Designing a minibinder against a Geodermatophilus polyketide cyclase family protein

The target is a Geodermatophilus protein annotated as "polyketide cyclase / dehydrase and lipid transport", possibly just one domain of it. The site combines strands, loops and helices, with hydrophobic side chains flanked by charged ones.

Target sequence: MAGVYEDSTTIAASPQEVFAYVSDVGHLPDYLPPIQEAAERPLAEGTETDPDVQDAVGVHLVGEVKGQRFENDGWFLADADARTLRWGAQTERTYGGRLDVGEDGDGARLHVRLEFGPNSPDEEMQQQSGDRDVVHEALAATLQSVKQQLEGTGGKVLPPEPPGDVPPPSDA

Starting binder, 81 residues with three helices: NEELRKRAEYIKIILRKLADYFSKRNPSIAKAAESILENAEDDEDLEESAKYLLAALLFFNGPEVIRVINEAKKEFKELQQ

Predicted starting complex, target first:
């Protein structure tokens, strides 16, 4: 059985506005620390794709952690009518993720689903642990960063706040 | 504290496995994981930096990250026995 990670958030912006933001490669550095640069490129020669991804655009990412630069390449396939974005690696591996943006009252619901195929790690192990899952935490932080950017709070992705209301510290 | 320290041990296993997996496949990613291990200031910084790296990798290396995470979970669980 394939493994799946998913999460959602609501965003106080129209679904069209949310989709335009998340599908624009140029905004990745705004909500995906440690990414510093993101650019569209033609798909690399020899990239293995199925027919569903032949219209995709290549994406080149440059990031940095602890002074160490890293690079990564993938593809995005946007469908503005459906408000869906799919993505994956430019290597032989075609499994990746998708998002969709739906209506939520006057705003939007952003849903992300990360899916991997039959060679995926044991899903049962993940469900049984009860431990906080770093993948879910990373996904949740990314969704919150997108929400903050679109709702006008600005800034880079931060770790999620603890559950429940934690009063802000006094102004210091 | 004890919970933060246990998380840091788990995160270090993840980072070591990422570095190993990517050392031949994407050395720049392997070096980023190694740099977190070498240069994190404390356990909180280690976890934060690792989560940032993982978030960036989930876009184009999701299956590989999930594989590494599951292997790390198994190793960490065994060490707690």
């Amino acid at each position: 059985m394939a493994g799946v990670y998913e999460d959602s958030t609501t965003i106080a912006a129209s679904p069209q506005e949310v989709f335009a933001y998340v599908s624009d490669v140029g905004h990745l550095p705004d909500y995906l620390p440690p990414i510093q640069e993101a650019a569209e490129r033609p798909l690399a020669e020899g990239t293995e794709t199925d027919p569903d991804v032949q219209d995709a655009v290549g994406v080149h990412l440059v990031g940095e952690v602890k002074g160490q630069r890293f690079e990564n390449d993938g593809w995005f396939l946007a469908d503005a009518d459906a408000r869906t974005l799919r993505w994956g690696a430019q290597t032989e591996r075609t499994y990746g993720g998708r998002l969709d943006v739906g209506e939520d009252g006057d705003g939007a619901r952003l849903h992300v689903r990360l899916e991997f195929g039959p060679n995926s790690p044991d899903e049962e192990m993940q469900q049984q642990s009860g431990d906080r899952d770093v993948v879910h935490e990373a996904l949740a932080a990314t969704l919150q960063s997108v929400k903050q950017q679109l709702e006008g709070t600005g800034g880079k992705v931060l770790p999620p706040e603890p559950p429940g209301d934690v009063p802000p510290p006094s102004d210091a | 504290n004890e919970e933060l320290r246990k998380r840091a041990e788990y995160i270090k296993i993840i980072l070591r496995k990422l570095a190993d997996y990517f050392s031949k496949r994407n050395p720049s990613i392997a070096k980023a994981a190694e740099s977190i291990l070498e240069n994190a200031e404390d356990d909180e910084d280690l976890e934060e930096s690792a989560k940032y790296l993982l978030a960036a990798l989930l876009f184009f290396n999701g299956p590989e990250v999930i594989r590494v995470i599951n292997e790390a979970k198994k190793e960490f669980k065994e060490l707690q026995q």

Nothing here is measured in a lab: structures and outcomes alike are computed. Mutations always refer to the binder, and each design is built on and compared with the current lead, initially the starting binder.

Problem: In which direction does Ala32Leu + Arg67Leu push predicted binding?

Solution: Sharply downward. In helix 2, Ala32 rests on target Phe70. Leucine also reaches target Val65 and Gln68, but neighboring binder residues lose their hold there, suggesting crowding. In helix 3, Leu67 gives up the arginine's contact with target Pro121.

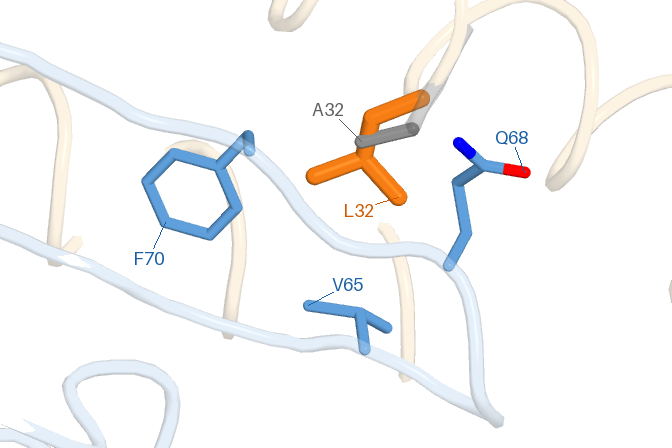
Ala32Leu beside target Val65, Gln68 and Phe70, with the old side chain gray, the new one orange and target residues blue. The close-ups each come from a single predicted structure, whose polar contacts are dashed; the discussion ignores those that don't recur across predictions.

Problem: Is Ser35Phe + Leu53Ile expected to improve or spoil binding?

Solution: It is expected to spoil it. Ser35, in helix 2, hydrogen-bonds to the backbone of target Lys66, which a phenylalanine side chain cannot do. In helix 3, Ile53 leaves target Phe70 and only grazes Val65. Either loss could matter.

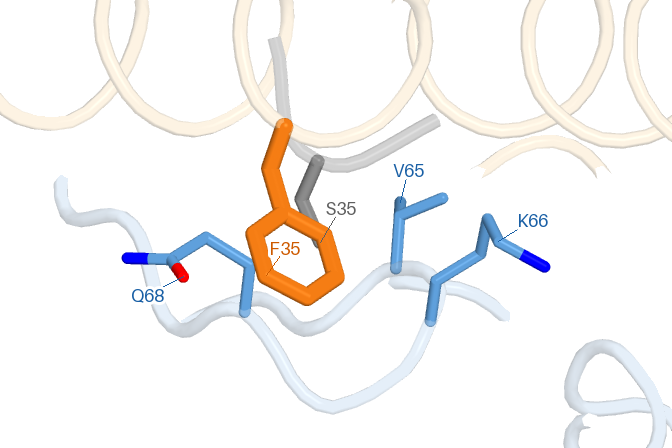
Ser35Phe beside target Val65, Lys66 and Gln68.

Problem: Rate Ser28Trp + Ile36Tyr for predicted binding: helps, hurts, or neutral?

Solution: Hurts badly. Both mutations add bulk to helix 2. Trp28 keeps contact with target Phe70 but loses serine's hydrogen bond to the Glu71 backbone. Tyr36 extends from target Val65 to Lys66, possibly displacing binder Ser35 and Asn39, which let go of that lysine.

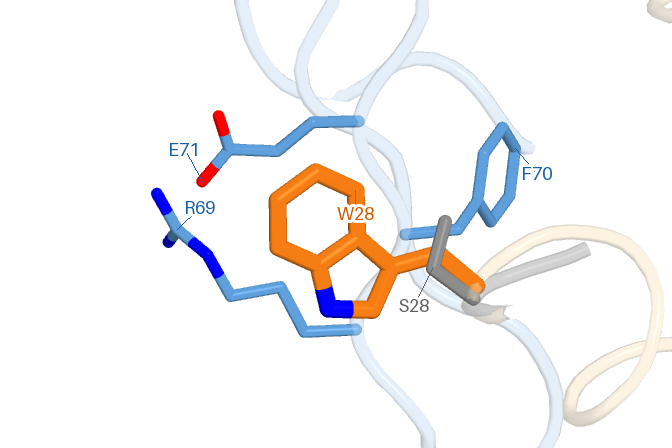
Ser28Trp beside target Arg69, Phe70 and Glu71.

Problem: What does Ile36Leu + Phe60Val do to predicted affinity?

Solution: Nothing meaningful. Leu36 keeps target Val65 and adds Lys66. In helix 3, Phe60 spreads across target strands, including Leu61, Phe76 and Trp87, while valine reaches only Asn72, Gly74 and Ala89. The contacts don't explain why so much packing can go.

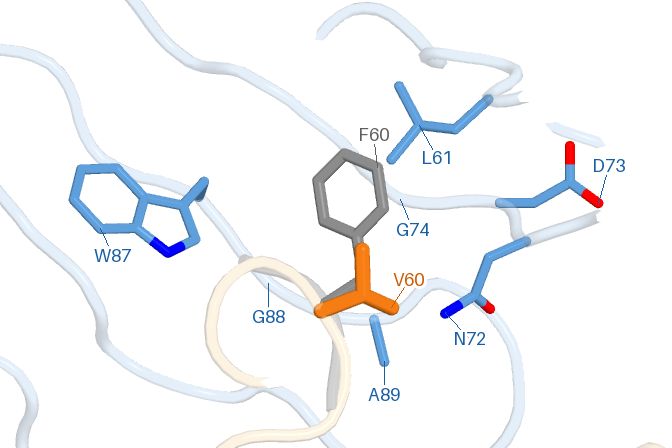
Phe60Val beside target Leu61, Asn72, Gly74, Trp87 and Ala89.

Problem: Going by the prediction, would I regret ordering Phe59Leu + Pro63Lys?

Solution: No, modelled binding improves. In helix 3, Leu59 keeps the hydrophobic contacts with target Leu28 and Leu32 and trades Phe76 for Trp87. Pro63 lies against target Tyr95 and Phe116, whereas lysine forms a salt bridge with Glu92 and a hydrogen bond to Thr94. Pairing with that acidic loop plausibly helps, though neither mutation is tested alone. This design becomes the current lead.

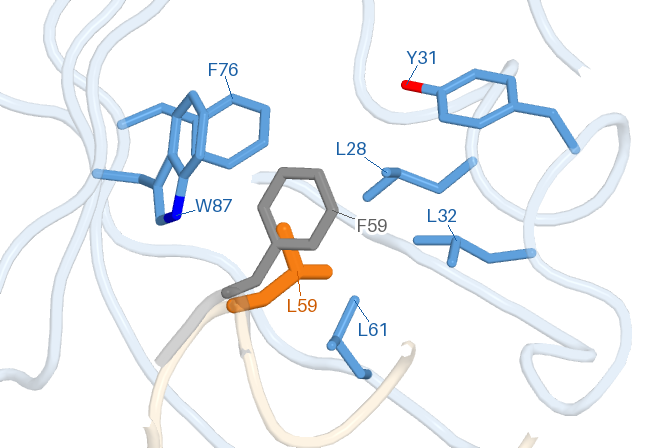
Phe59Leu beside target Leu28, Leu32, Phe76 and Trp87.

Problem: Which way does Ala56Gly + Leu59Tyr move computed binding?

Solution: Downward. Glycine removes the methyl group that sits against target Pro34 and Ile35, and may loosen helix 3. Tyr59 adds packing with target Phe76 and a hydrogen bond to target Tyr31, yet the pair still falls short.

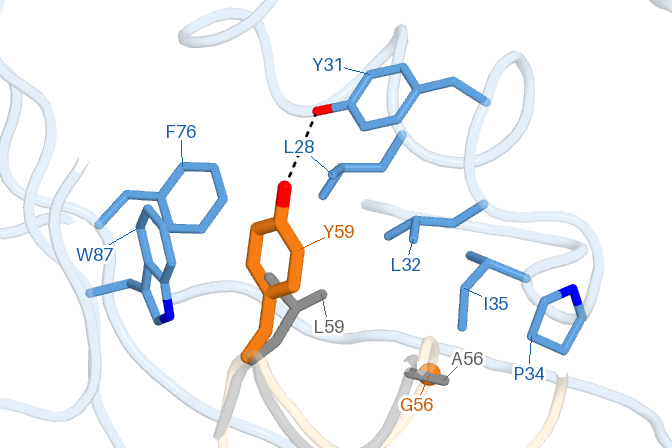
Leu59Tyr + Ala56Gly beside target Tyr31, Pro34, Ile35 and Phe76.

Problem: Does Tyr10Phe + Lys73Tyr tend to improve or spoil predicted binding?

Solution: It seems to do neither. Position 10, in helix 1, only brushes the target with either ring. In helix 3, Tyr73 keeps lysine's contact with target Gln128, hydrogen-bonds to its backbone and reaches Ser129. Binder Leu59 meanwhile loses target Leu28.

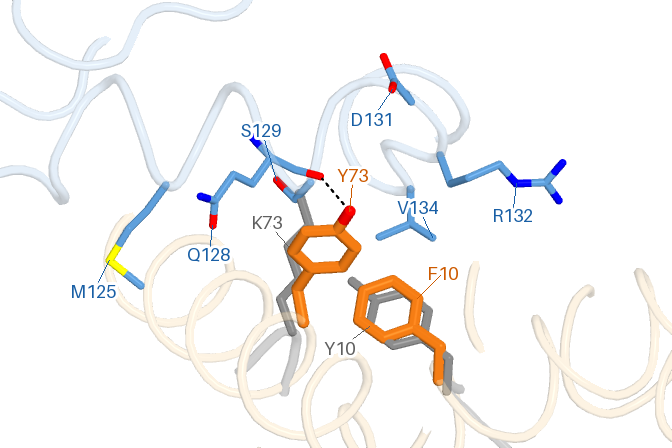
Lys73Tyr + Tyr10Phe beside target Gln128, Ser129, Arg132 and Val134.

Problem: Rate Ala32Phe + Ile36His + Ala40Val + Leu59Met in the model: helps, hurts, or neutral?

Solution: Hurts a great deal. Phe32 adds target Val65, which His36 now hardly reaches, and Val40, in a loop, loses alanine's faint contact with target Lys66. Met59 trades target Leu32 for Phe76. Salt bridges to target Lys66 and Glu137 disappear, perhaps because a bulkier helix 2 shifts the binder.

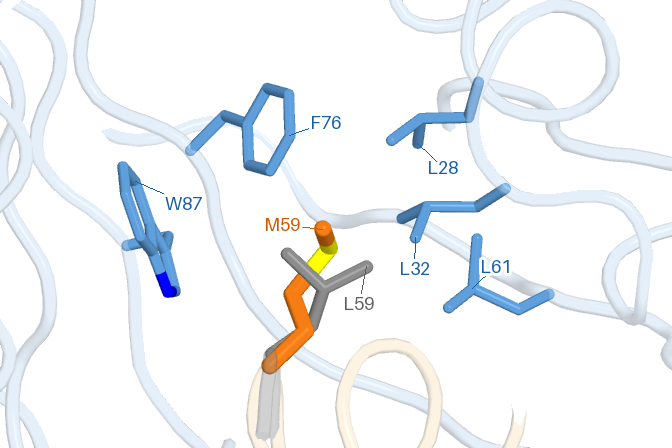
Leu59Met beside target Leu28, Leu32, Phe76 and Trp87.

Problem: What does Tyr10Val + Ala56Tyr do to expected affinity?

Solution: Lowers it substantially. Val10 loses tyrosine's light touch on target Val134. Tyr56 leaves target Pro34 and reaches Leu61, Phe70 and Asn72, while binder Leu59 and Phe60 each lose a partner. The ring may be too large for alanine's space.

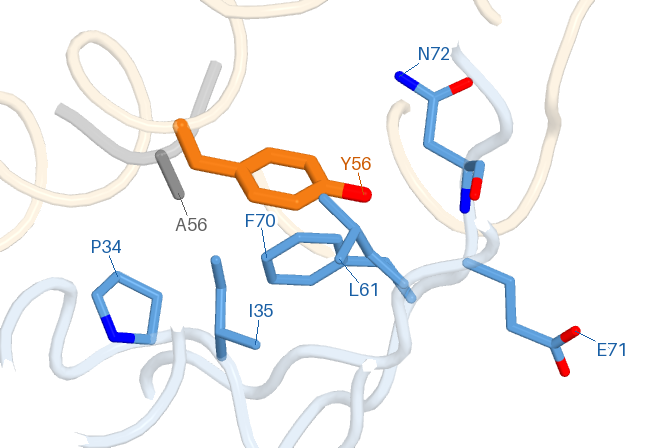
Ala56Tyr beside target Pro34, Ile35, Leu61, Phe70 and Asn72.

Problem: Is Tyr10Phe + Leu59Ile + Asn61Ser + Ile69Lys something I'd regret ordering?

Solution: Not really; predicted binding is about unchanged. Phe10 stays peripheral. In helix 3, Ile59 retains target Leu32 and Trp87, and Ser61 preserves the hydrogen bond to target Asn72. Lys69 gives up target Val134 for Val135, a salt bridge with Asp133 and a hydrogen bond to Tyr5, apparently an even exchange.

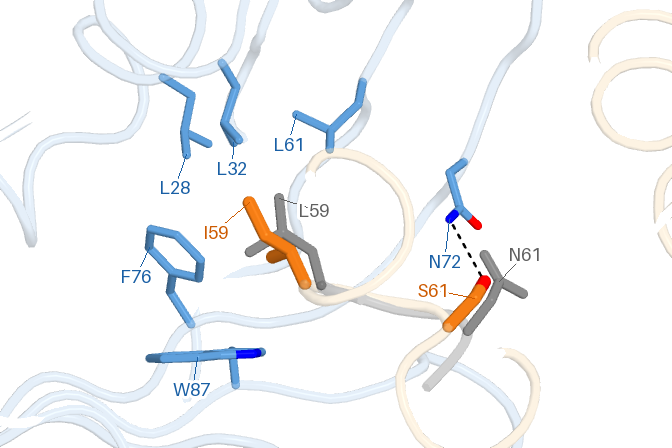
Leu59Ile + Asn61Ser beside target Leu32, Asn72 and Trp87.

Problem: In which direction does Ala55Val + Ile69Phe push modelled binding?

Solution: Downward. In helix 3, Val55 presses on target Ala138, which alanine only skims, and Phe69 keeps isoleucine's partner, target Val134. Binder Leu59 loses target Leu32, so the added bulk may unseat the helix.

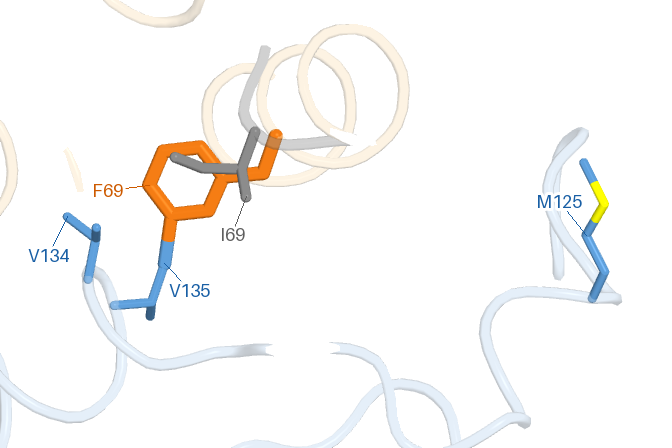
Ile69Phe beside target Met125, Val134 and Val135.

Problem: Could you tell me whether Glu47Asp + Leu53Ile improves or spoils computed binding?

Solution: Apparently neither. Shortening Glu47, in helix 3, removes a like-charge approach to target Glu137. Ile53 moves from target Phe70 to Val65. Its tolerance here hints that Ser35Phe drove the earlier decline, although the current lead has since changed.

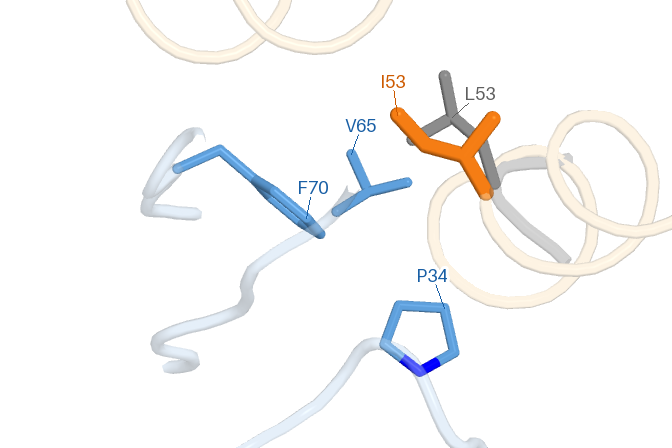
Leu53Ile beside target Pro34, Val65 and Phe70.

Problem: Rate the predicted effect of Ser28Lys + Ala32Asn + Leu59Val + Ile69Tyr: helps, hurts, or neutral?

Solution: Hurts severely. Lys28 replaces its hydrogen bond to target Glu71 with a salt bridge, Asn32 bonds to the target backbone at Val65 and Gln68, and Tyr69 leaves target Val134 to bond with Asp133. The shorter Val59 loses packing with target Leu28, Leu32 and Trp87, reaching Leu61 instead. The new polar contacts seem not to compensate.

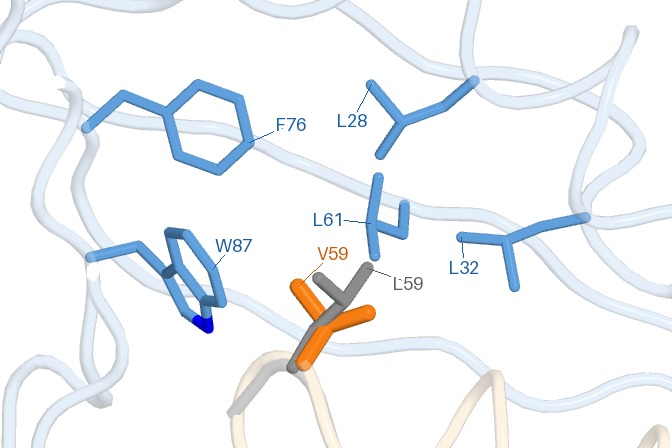
Leu59Val beside target Leu28, Leu32, Leu61 and Trp87.

Problem: What does Lys31Tyr + Glu47Ile + Lys51Leu + Lys77Arg do to modelled affinity?

Solution: It holds steady. Tyr31, in helix 2, keeps target Gln68. In helix 3, Ile47 and Leu51 remove a repulsion and a salt bridge with target Glu137, respectively, which may cancel out. Arg77 gains a salt bridge with Asp171 at the target's tail, without evident benefit.

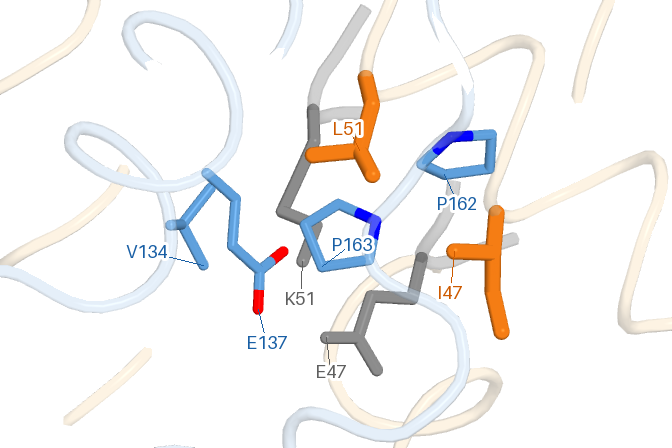
Lys51Leu + Glu47Ile beside target Val134 and Glu137.

Problem: Would the model have me regret ordering Lys51Thr + Tyr52Phe + Leu57Phe + Lys73Tyr?

Solution: No, predicted binding improves. All four sit in helix 3. Thr51 surrenders the salt bridge to target Glu137, while Phe52 keeps target Pro33 and Pro34 and adds Ala141. Leu57 only grazes target Asn72, but Phe57 settles against Phe70. Tyr73 extends from target Gln128 to Gln127 and Ser129. Broader aromatic packing may explain the gain, though no single mutation can be credited. This becomes the current lead.

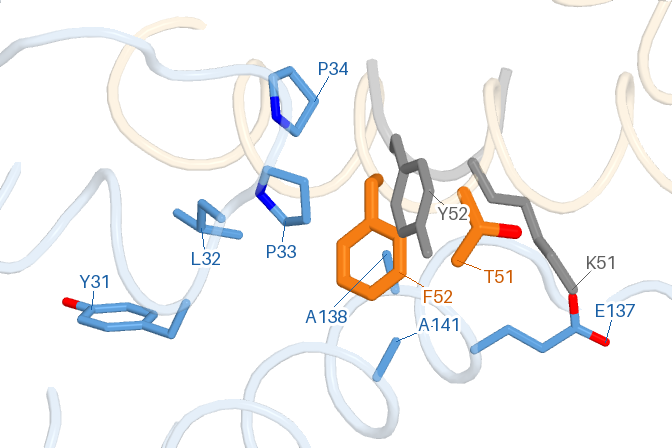
Tyr52Phe + Lys51Thr beside target Pro33, Pro34, Glu137 and Ala141.

Problem: Which way does Arg67Met + Phe76Gln push predicted binding?

Solution: Nowhere; it stays about put. Position 67 now has no lasting target contact with either side chain, and Gln76 loses only a glancing one with target Arg132. These helix 3 positions appear peripheral.

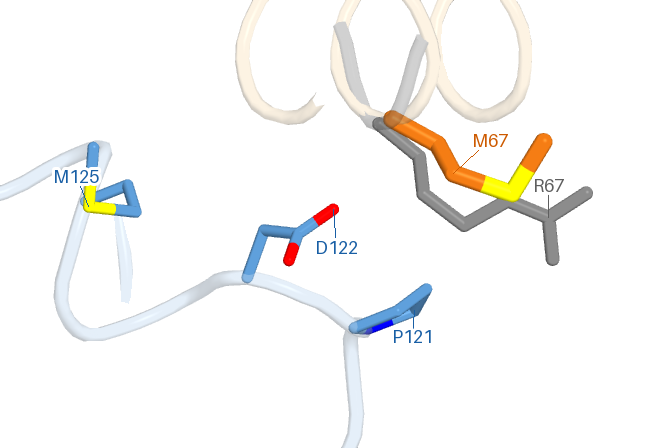
Arg67Met beside target Pro121, Asp122 and Met125.

Problem: Is Ala32Val + Phe60Val + Tyr73Lys + Phe76Tyr expected to improve or spoil binding?

Solution: It is expected to spoil it badly. Val32 reaches beyond target Phe70 to Val65 and Gln68, and Val60 loses target Val59, Leu61 and Phe76. Lys73 leaves the target's Gln127 to Ser129 loop for Met125, and Tyr76 makes no lasting contact. Since Phe60Val was tolerated earlier, enlarging position 32 is again a suspect.

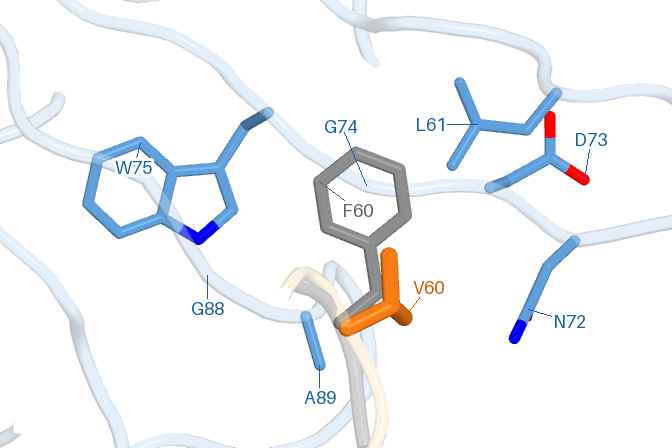
Phe60Val beside target Leu61, Asn72, Gly74 and Ala89.

Problem: Rate Leu54Phe + Leu59Ile + Asn61Lys + Lys63Glu for computed binding: helps, hurts, or neutral?

Solution: Hurts. In helix 3, Phe54 keeps target Val134, but Ile59 loses its backbone hydrogen bond to target Trp87 and Lys61 loses asparagine's bond to target Asn72. Glu63 forfeits the bonds to target Glu92 and Thr94. Putting an acid beside that acidic loop is a likely contributor.

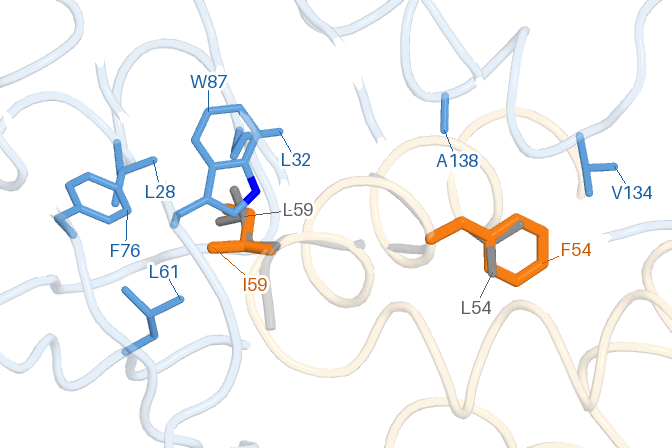
Leu59Ile + Leu54Phe beside target Leu32, Trp87 and Val134.

The best design overall carries Lys51Thr + Tyr52Phe + Leu57Phe + Phe59Leu + Pro63Lys + Lys73Tyr. It is predicted to bind far better than the start, with a confidently modelled interface.

Final sequence: NEELRKRAEYIKIILRKLADYFSKRNPSIAKAAESILENAEDDEDLEESATFLLAAFLLFNGKEVIRVINEAYKEFKELQQ

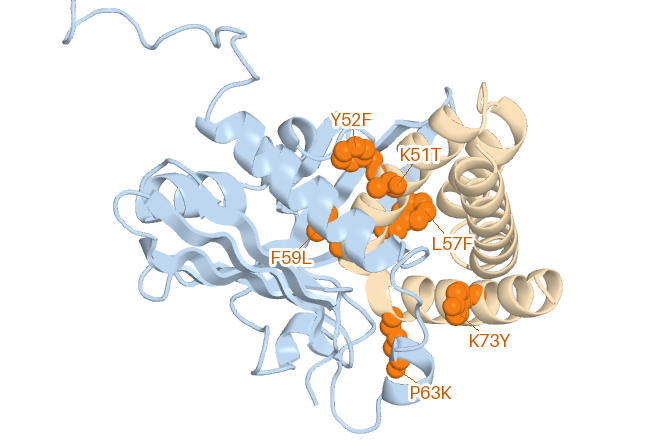
The final complex, with the target pale blue, the binder pale orange and side chains that differ from the start as orange spheres.

So what does this target want? The predictions favor a hydrophobic face on binder helix 3: Phe52 against target Pro33 and Pro34, Phe57 against target Phe70, and leucine at 59 against target Leu32 and Trp87. Phe60 packs broadly on the strands, although valine is tolerated in one design. Further along, they favor Lys63 beside target Glu92 and Thr94, with Tyr73 along the target's Gln128 loop. These preferences all come from combined mutations.

Elsewhere, the predictions favor staying small, with binder Ser28 and Ser35 bonding to the target backbone and alanine at 32, 55 and 56. Every design that enlarges Ala32 fares far worse, always alongside other changes. They argue against bulky rings at binder positions 28, 32, 35 and 56, glycine at 56, and a negative charge at 63.